# Reviewing minibinder substitutions against a Bacillus subtilis group hydrolase

The target is a hydrolase from the Bacillus subtilis group.

Target sequence: MIERLPFDIGDTYAFGDGLNDLQMIEYVGTVVAMGNAVPELKEIADFVTKPVDEDGIAYAVKELGLLK

Starting binder: SNYFSITLIMQKGKLSLSLNMFTGGKSINLFLNADDDDGEKEVKKAFKEAIKIVEEAKKKEGSSKEIDRSLKSLESMNSVMLELLKEMKEEAQ

Modelled complex:
């Protein structure tokens, strides 16, 4: 069954590093796991980026085409 | 347990952020909509306050790898939000 969303899911991105993120990330179009994230999150992520200590958020945002 | 979760929604001329973080015994919940002339000011103010909370936790409980990582996450996301907002405003012109 496909649930109707209130907005375009393709415009939604989630970034996380822990198990709590498994629940929230199911409701976004793109899941990004930090390089320092737990293995469980990395397995379901659409993109695994560098650790937060290595500018992983900025790297992911550029690689996903959100910044030039 | 320490964690962070960031949800970013990007639409034409609009940038929304939901940030949830637990670190240093503190819960930080931040929600931003940056879709007006004061968007940069609102982003800077919100992240400055969040960073202050984590820095106070660091002073009280001492330095840790997890608290330092939390500070870097907030600082990095602040910079990314400002850059995203700038590019979105430029594309709207």
């Amino acid at each position: 069954m496909i649930e109707r969303l209130p907005f375009d899911i393709g415009d939604t991105y989630a970034f996380g590093d822990g198990l709590n993120d498994l629940q929230m990330i199911e409701y976004v179009g793109t899941v990004v796991a930090m390089g320092n994230a737990v293995p469980e999150l990395k397995e379901i992520a659409d993109f695994v980026t560098k650790p937060v200590d290595e500018d992983g958020i900025a790297y992911a945002v550029k690689e996903l085409g959100l910044l030039k | 347990s320490n964690y962070f979760s960031i949800t970013l929604i990007m639409q034409k001329g609009k940038l929304s952020l939901s940030l949830n973080m637990f670190t240093g015994g503190k819960s930080i919940n931040l929600f931003l909509n940056a879709d007006d002339d004061d968007g940069e000011k609102e982003v800077k103010k919100a992240f400055k306050e969040a960073i202050k909370i984590v820095e106070e936790a660091k002073k009280k409980e001492g330095s840790s790898k997890e608290i330092d990582r939390s500070l870097k996450s907030l600082e990095s996301m602040n910079s990314v939000m400002l850059e995203l907002l700038k590019e979105m405003k430029e594309e709207a012109q």

All structures and outcomes here are computed predictions, and none has been measured in a laboratory.

## 1. S5L and M10F

In the binder's first strand, Ser5 hydrogen-bonds to target Asp21, while Met10 pairs its backbone with target Asp11 and touches Leu66. The variant is predicted to bind more tightly and becomes the parent sequence. Leu5 lies against target Asp21 and Ile25, and Phe10 keeps the pairing while adding contact with Asp11 and Tyr13. Extra nonpolar contact may explain the gain, though neither substitution can be credited alone.

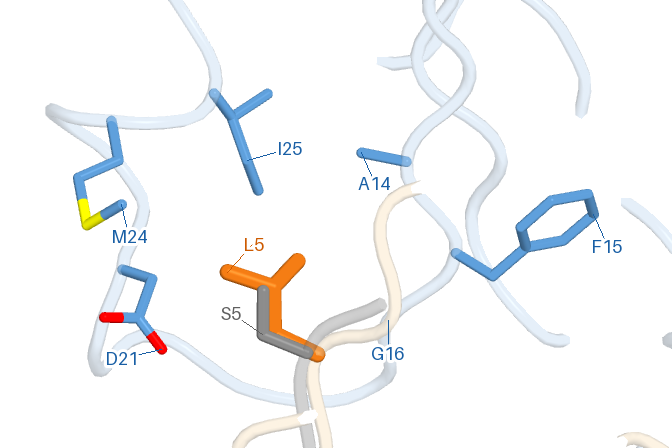
S5L near target Asp21, Met24 and Ile25, with the old side chain gray, the new one orange and target residues blue. These views use one predicted model apiece and draw its polar contacts as dashes; the description keeps to bonds found in a majority of the models.

## 2. Y3F and F10I

Binder Tyr3, early in the strand, touches and hydrogen-bonds to target Asn20; Phe10 meets target Asp11, Tyr13 and Leu66. Predicted binding is essentially unchanged, so the parent stays. Phe3 loses the hydrogen bond but still rests on Asn20, and Ile10 retains the backbone pairing, Tyr13 and Leu66. Neither the hydroxyl at 3 nor the ring at 10 appears essential.

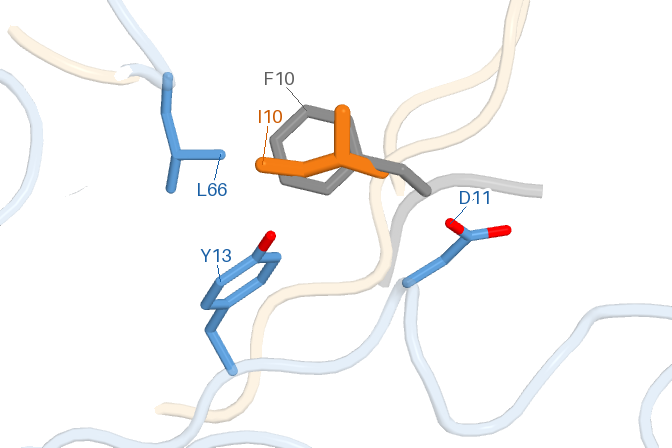
F10I beside target Asp11, Tyr13 and Leu66.

## 3. R69K and E87Y

On the binder's second helix, Arg69 lies against target Asn36 and Val52 and forms a salt bridge with Asp53. Glu87 touches target Leu67 and Lys68 and hydrogen-bonds to the latter's backbone. The modelled interaction gets much weaker. Lys69 only grazes Asp53, and Tyr87 keeps just Leu67, so losing polar anchors at both ends of the helix is a likely cause.

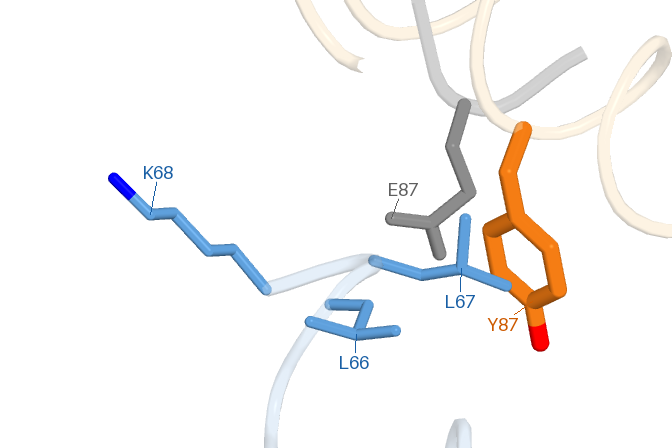
E87Y with target Leu66, Leu67 and Lys68.

## 4. F4V and T7A

Binder Phe4 covers target Phe15, Gly16, Asp17, Met34 and Val52, with backbone hydrogen bonds to Asp17. Further along the strand, Thr7 only brushes target Tyr13, Ala14 and Val28. The result is a large predicted loss. Both replacements make scant contact, the binder shifts, and its Arg69 loses the salt bridge. Valine is probably too small to fill the ring's place.

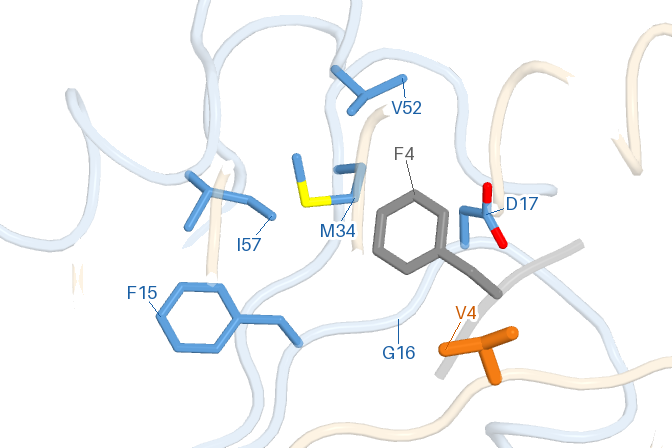
F4V among target Phe15, Gly16, Asp17, Met34 and Val52.

## 5. Y3V and E91L

Binder Tyr3 engages target Asn20, while Glu91, late in the second helix, scarcely reaches target Lys68. This pair is predicted to diminish binding sharply. Val3 only skims target Asp17, Leu91 finds no stable partner, and binder Phe4 slips off target Phe15 and Gly16. Since phenylalanine was tolerated at 3, a ring there may help seat the strand.

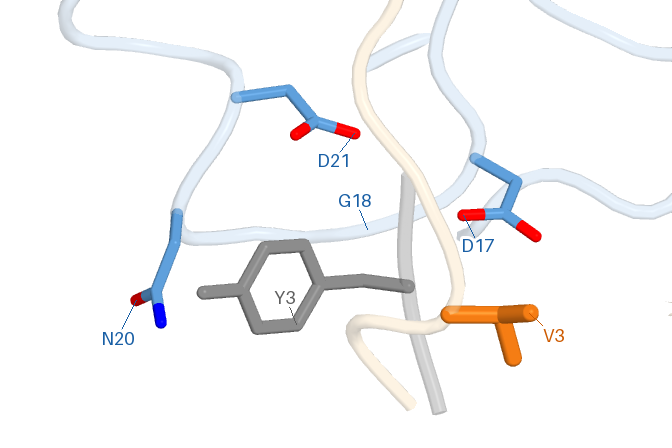
Y3V near target Asp17 and Asn20.

## 6. L8Y and K72F

Mid-strand, binder Leu8 pairs its backbone with target Tyr13 and rests on Phe15. Lys72, on the second helix, lightly touches target Val52 and Asp53. The variant is predicted to bind more weakly. Phe72 settles against both residues and Tyr8 still meets Phe15, but the pairing with Tyr13 disappears and the binder moves. The added bulk may disturb the strand's alignment.

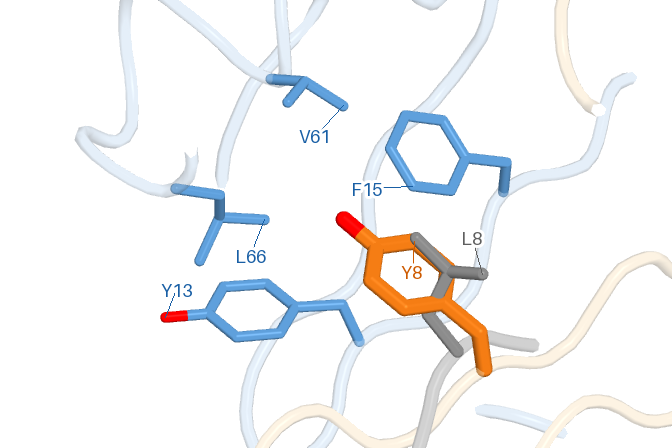
L8Y with target Tyr13, Phe15, Val61 and Leu66.

## 7. L8A and E83R

Binder Leu8 contacts target Tyr13 and Phe15, and Glu83, on the second helix, leans on target Leu67. These substitutions are predicted to be very harmful. No reliable binding arrangement emerges, so new contacts cannot be read. Alanine removes most of a nonpolar side chain and arginine reverses a charge; either could be responsible.

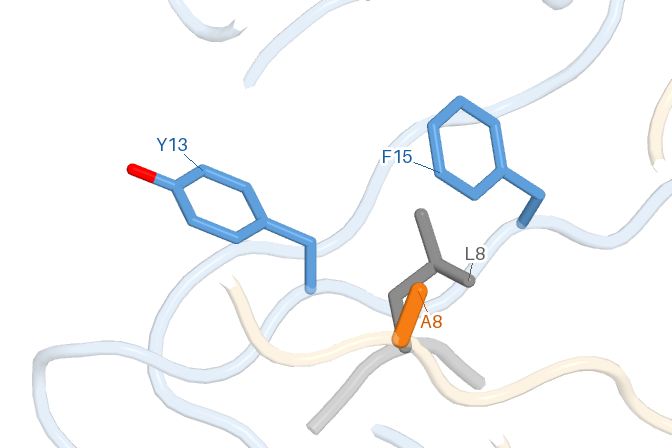
L8A beside target Tyr13 and Phe15.

## 8. R69K and E87K

Binder Arg69 bridges to target Asp53, and Glu87 bonds to the backbone of target Lys68. The modelled interaction gets weaker. Lys87 preserves its predecessor's contacts, while Lys69 touches Val52 and Asp53 but loses Asn36 and the salt bridge. The loss is milder than in variant 3, which shares R69K, suggesting that lysine suits position 87 better than tyrosine does.

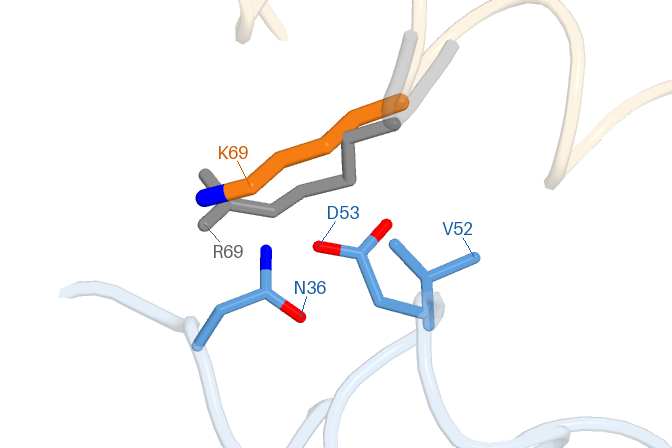
R69K near target Asn36, Val52 and Asp53.

## 9. R69K and E83F

Binder Arg69 meets target Asn36, Val52 and Asp53, while Glu83 touches target Leu67. Predicted binding falls steeply, and the binder has no dependable placement. Every variant carrying R69K fares worse, hinting that arginine's longer reach and broad charged tip matter, although that substitution is never tested alone.

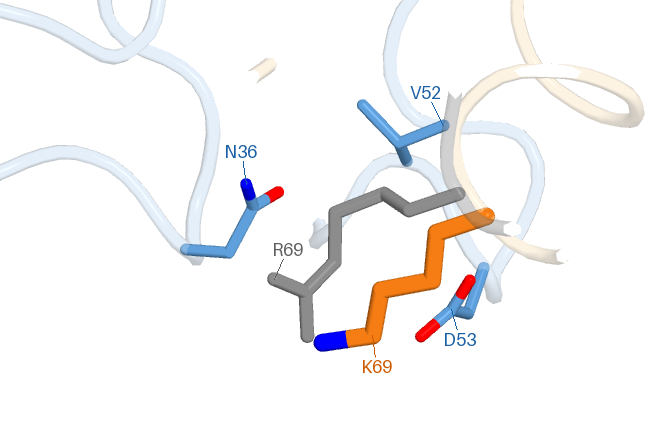
R69K, laid onto the parent's pose, with target Asn36, Val52 and Asp53.

## 10. L8I and L84Q

Binder Leu8 rests on target Phe15, and Leu84, on the second helix, sits against target Leu66 and Leu67. The variant is predicted to bind far more weakly. Its position on the target is too uncertain to assign contacts. Isoleucine branches closer to the backbone and glutamine brings a polar group to a greasy patch, so both could fit poorly.

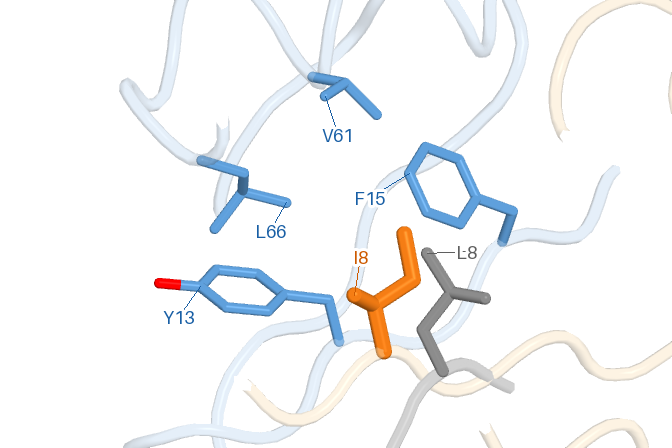
L8I among target Tyr13, Phe15, Val61 and Leu66.

## 11. L5K and E87I

Binder Leu5 touches target Asp21 and Ile25, while Glu87 meets target Leu67 and Lys68. A large predicted loss follows. Lys5 reaches Asp21 and Met24 without forming a salt bridge, and Ile87 keeps only Leu67. Binder Tyr3 and Phe4 also lose contacts, so both the strand's start and the helix's end seem to loosen.

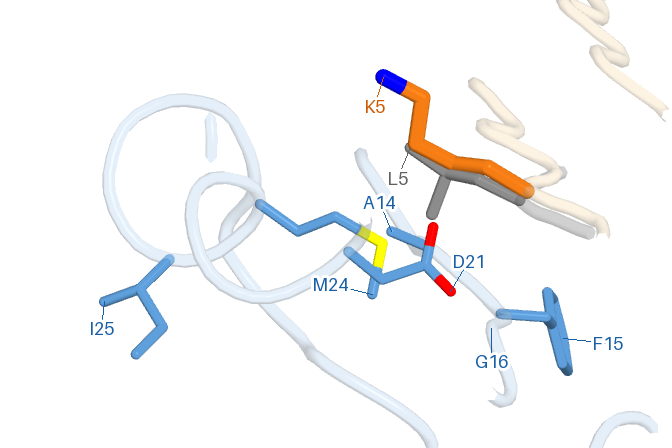
L5K near target Asp21, Met24 and Ile25.

## 12. T7I and E87Q

Binder Thr7 makes only glancing contact with the target, and Glu87 hydrogen-bonds to the backbone of target Lys68. The pair is predicted to boost binding, and this variant becomes the parent sequence. Ile7 rests on target Val28, while Gln87 bonds to the backbones of both Leu66 and Lys68. Glutamine can donate hydrogen bonds as well as accept them, which may help alongside the new nonpolar contact.

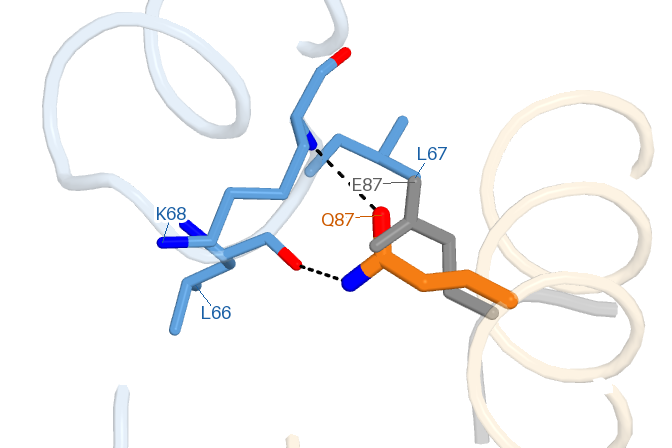
E87Q with target Leu66, Leu67 and Lys68.

## 13. F10W and S73P

Binder Phe10 pairs with target Asp11 and touches Tyr13 and Leu66. Ser73, in the second helix, just brushes target Val52 and Ile57. The change is predicted to be harmless but no improvement, so the parent stays. Trp10 keeps Asp11 and Leu66 but loses Tyr13, and Pro73 meets Val52. Proline often disrupts helices, yet seems tolerated here.

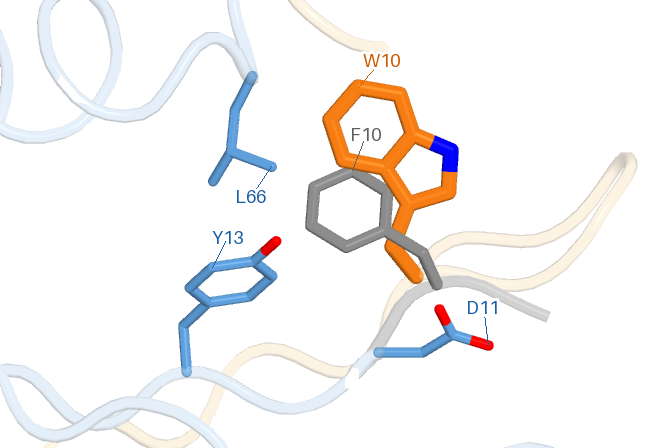
F10W beside target Asp11, Tyr13 and Leu66.

## 14. F10R and Q87L

Binder Phe10 lies against target Tyr13 and Leu66, and Gln87 bonds to the target backbone at Leu66 and Lys68. The modelled interaction gets far weaker. Arg10 contacts only target Asp11, while Leu87 trades its hydrogen bonds for nonpolar contact with Val61 and Leu67. The binder shifts, and its Phe4 loses target Phe15 and Gly16. Releasing the helix anchor may contribute.

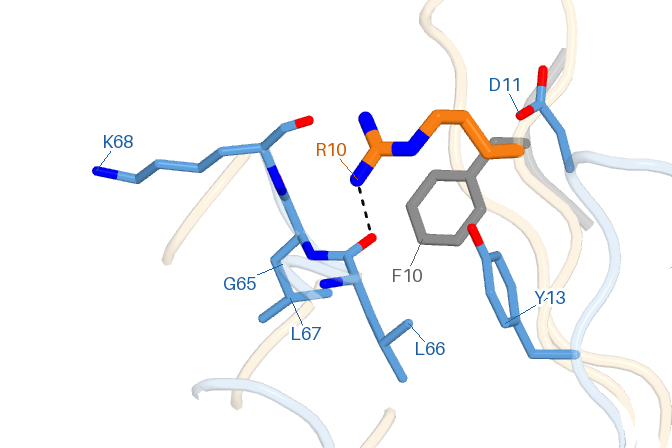
F10R with target Asp11, Tyr13 and Leu66.

## 15. L8F and Q11E

Binder Leu8 meets target Tyr13 and Phe15. At the strand's end, Gln11 hydrogen-bonds to the backbone of target Pro6 and touches Phe7. These substitutions are predicted to diminish binding. Phe8 retains both partners, but Glu11 hardly reaches either of its own. Glutamate cannot donate a hydrogen bond as glutamine does, a plausible cause, though the ring at 8 may also cost something.

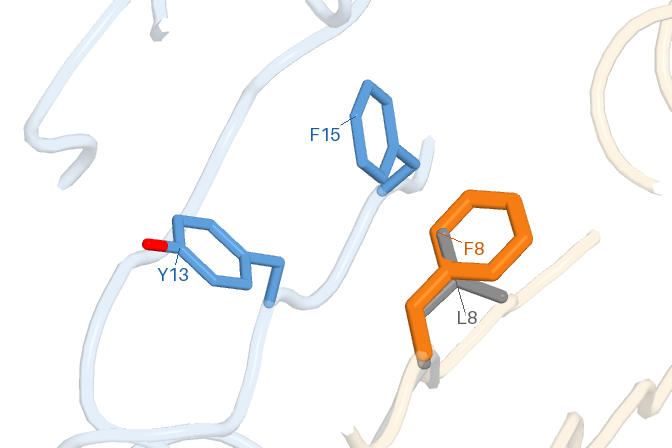
L8F beside target Tyr13 and Phe15.

## 16. F10K and S73A

Binder Phe10 contacts target Asp11, Tyr13 and Leu66, while Ser73 grazes target Val52 and Ile57. The outcome is a predicted gain, making this variant the parent sequence. Lys10 keeps the Asp11 pairing and Leu66, and Ala73 remains peripheral. The local contacts do not explain the gain. Alanine may steady the helix, and lysine may complement the acidic target.

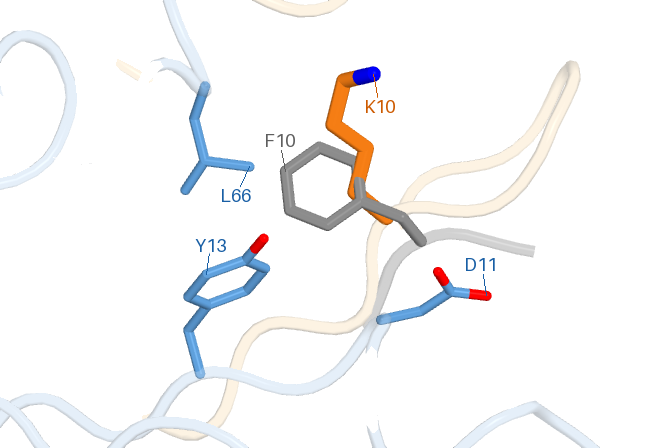
F10K near target Asp11, Tyr13 and Leu66.

## 17. K72I and V80Y

On the second helix, binder Lys72 now touches target Val52 and forms a salt bridge with Asp55, while Val80 sits against target Ala58 and Val61. The variant is predicted to bind more weakly and is not kept. Ile72 meets Val52 and Asp53 but forfeits the bridge. Tyr80 reaches Val61, Leu66 and Leu67, bonding to Leu66's backbone. Binder Ile6 and Leu8 lose target Phe15, suggesting that the larger ring crowds the strand.

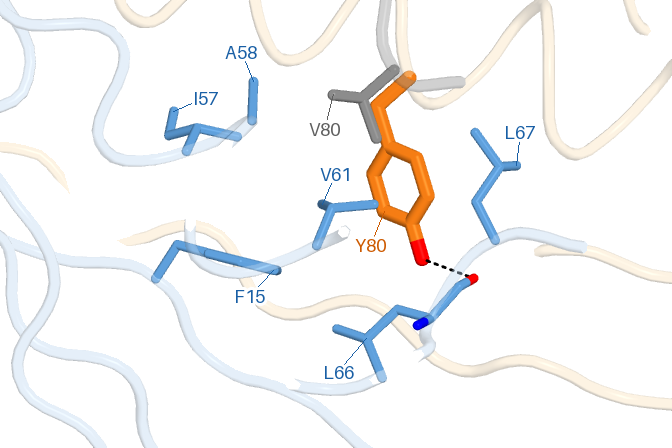
V80Y among target Ala58, Val61, Leu66 and Leu67.

## The resulting design

Variant 16 is the best overall, with a confidently modelled interface and much tighter predicted binding than the start. It carries S5L, T7I, M10K, S73A and E87Q.

Final binder: SNYFLIILIKQKGKLSLSLNMFTGGKSINLFLNADDDDGEKEVKKAFKEAIKIVEEAKKKEGSSKEIDRSLKALESMNSVMLELLKQMKEEAQ

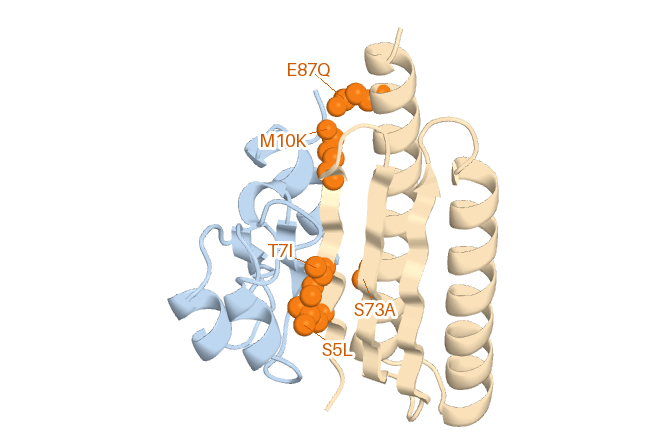
The final complex, with the target pale blue, the binder pale orange and side chains that differ from the start as orange spheres.

## What the target favors

The predictions favor a binder strand paired along target Asp11 to Asp17, supported by a helix running from target Val52 to Lys68. Because substitutions came in pairs, individual preferences remain inferences.

On the binder strand, they favor a ring at 3 against target Asn20, Phe4 over target Phe15 and Met34, and nonpolar residues at 5 to 8. Leu8 is worth keeping, since every variant replacing it loses predicted binding. Gln11 suits the target's Pro6 and Phe7. Position 10 accepts varied side chains, and all the tolerated ones keep contact with target Leu66.

On the binder helix, they favor Arg69 and Lys72 facing target Asp53 and Asp55, compact Val80 against target Ala58 and Val61, and Glu83 and Leu84 beside target Leu67. Position 87 appears to need a polar side chain that bonds to the target's terminal backbone, with glutamine the leading choice.

At binder positions, the predictions argue against shrinking the rings at 3 and 4, putting lysine at 5 or 69, enlarging 80, or placing a hydrophobic residue at 87.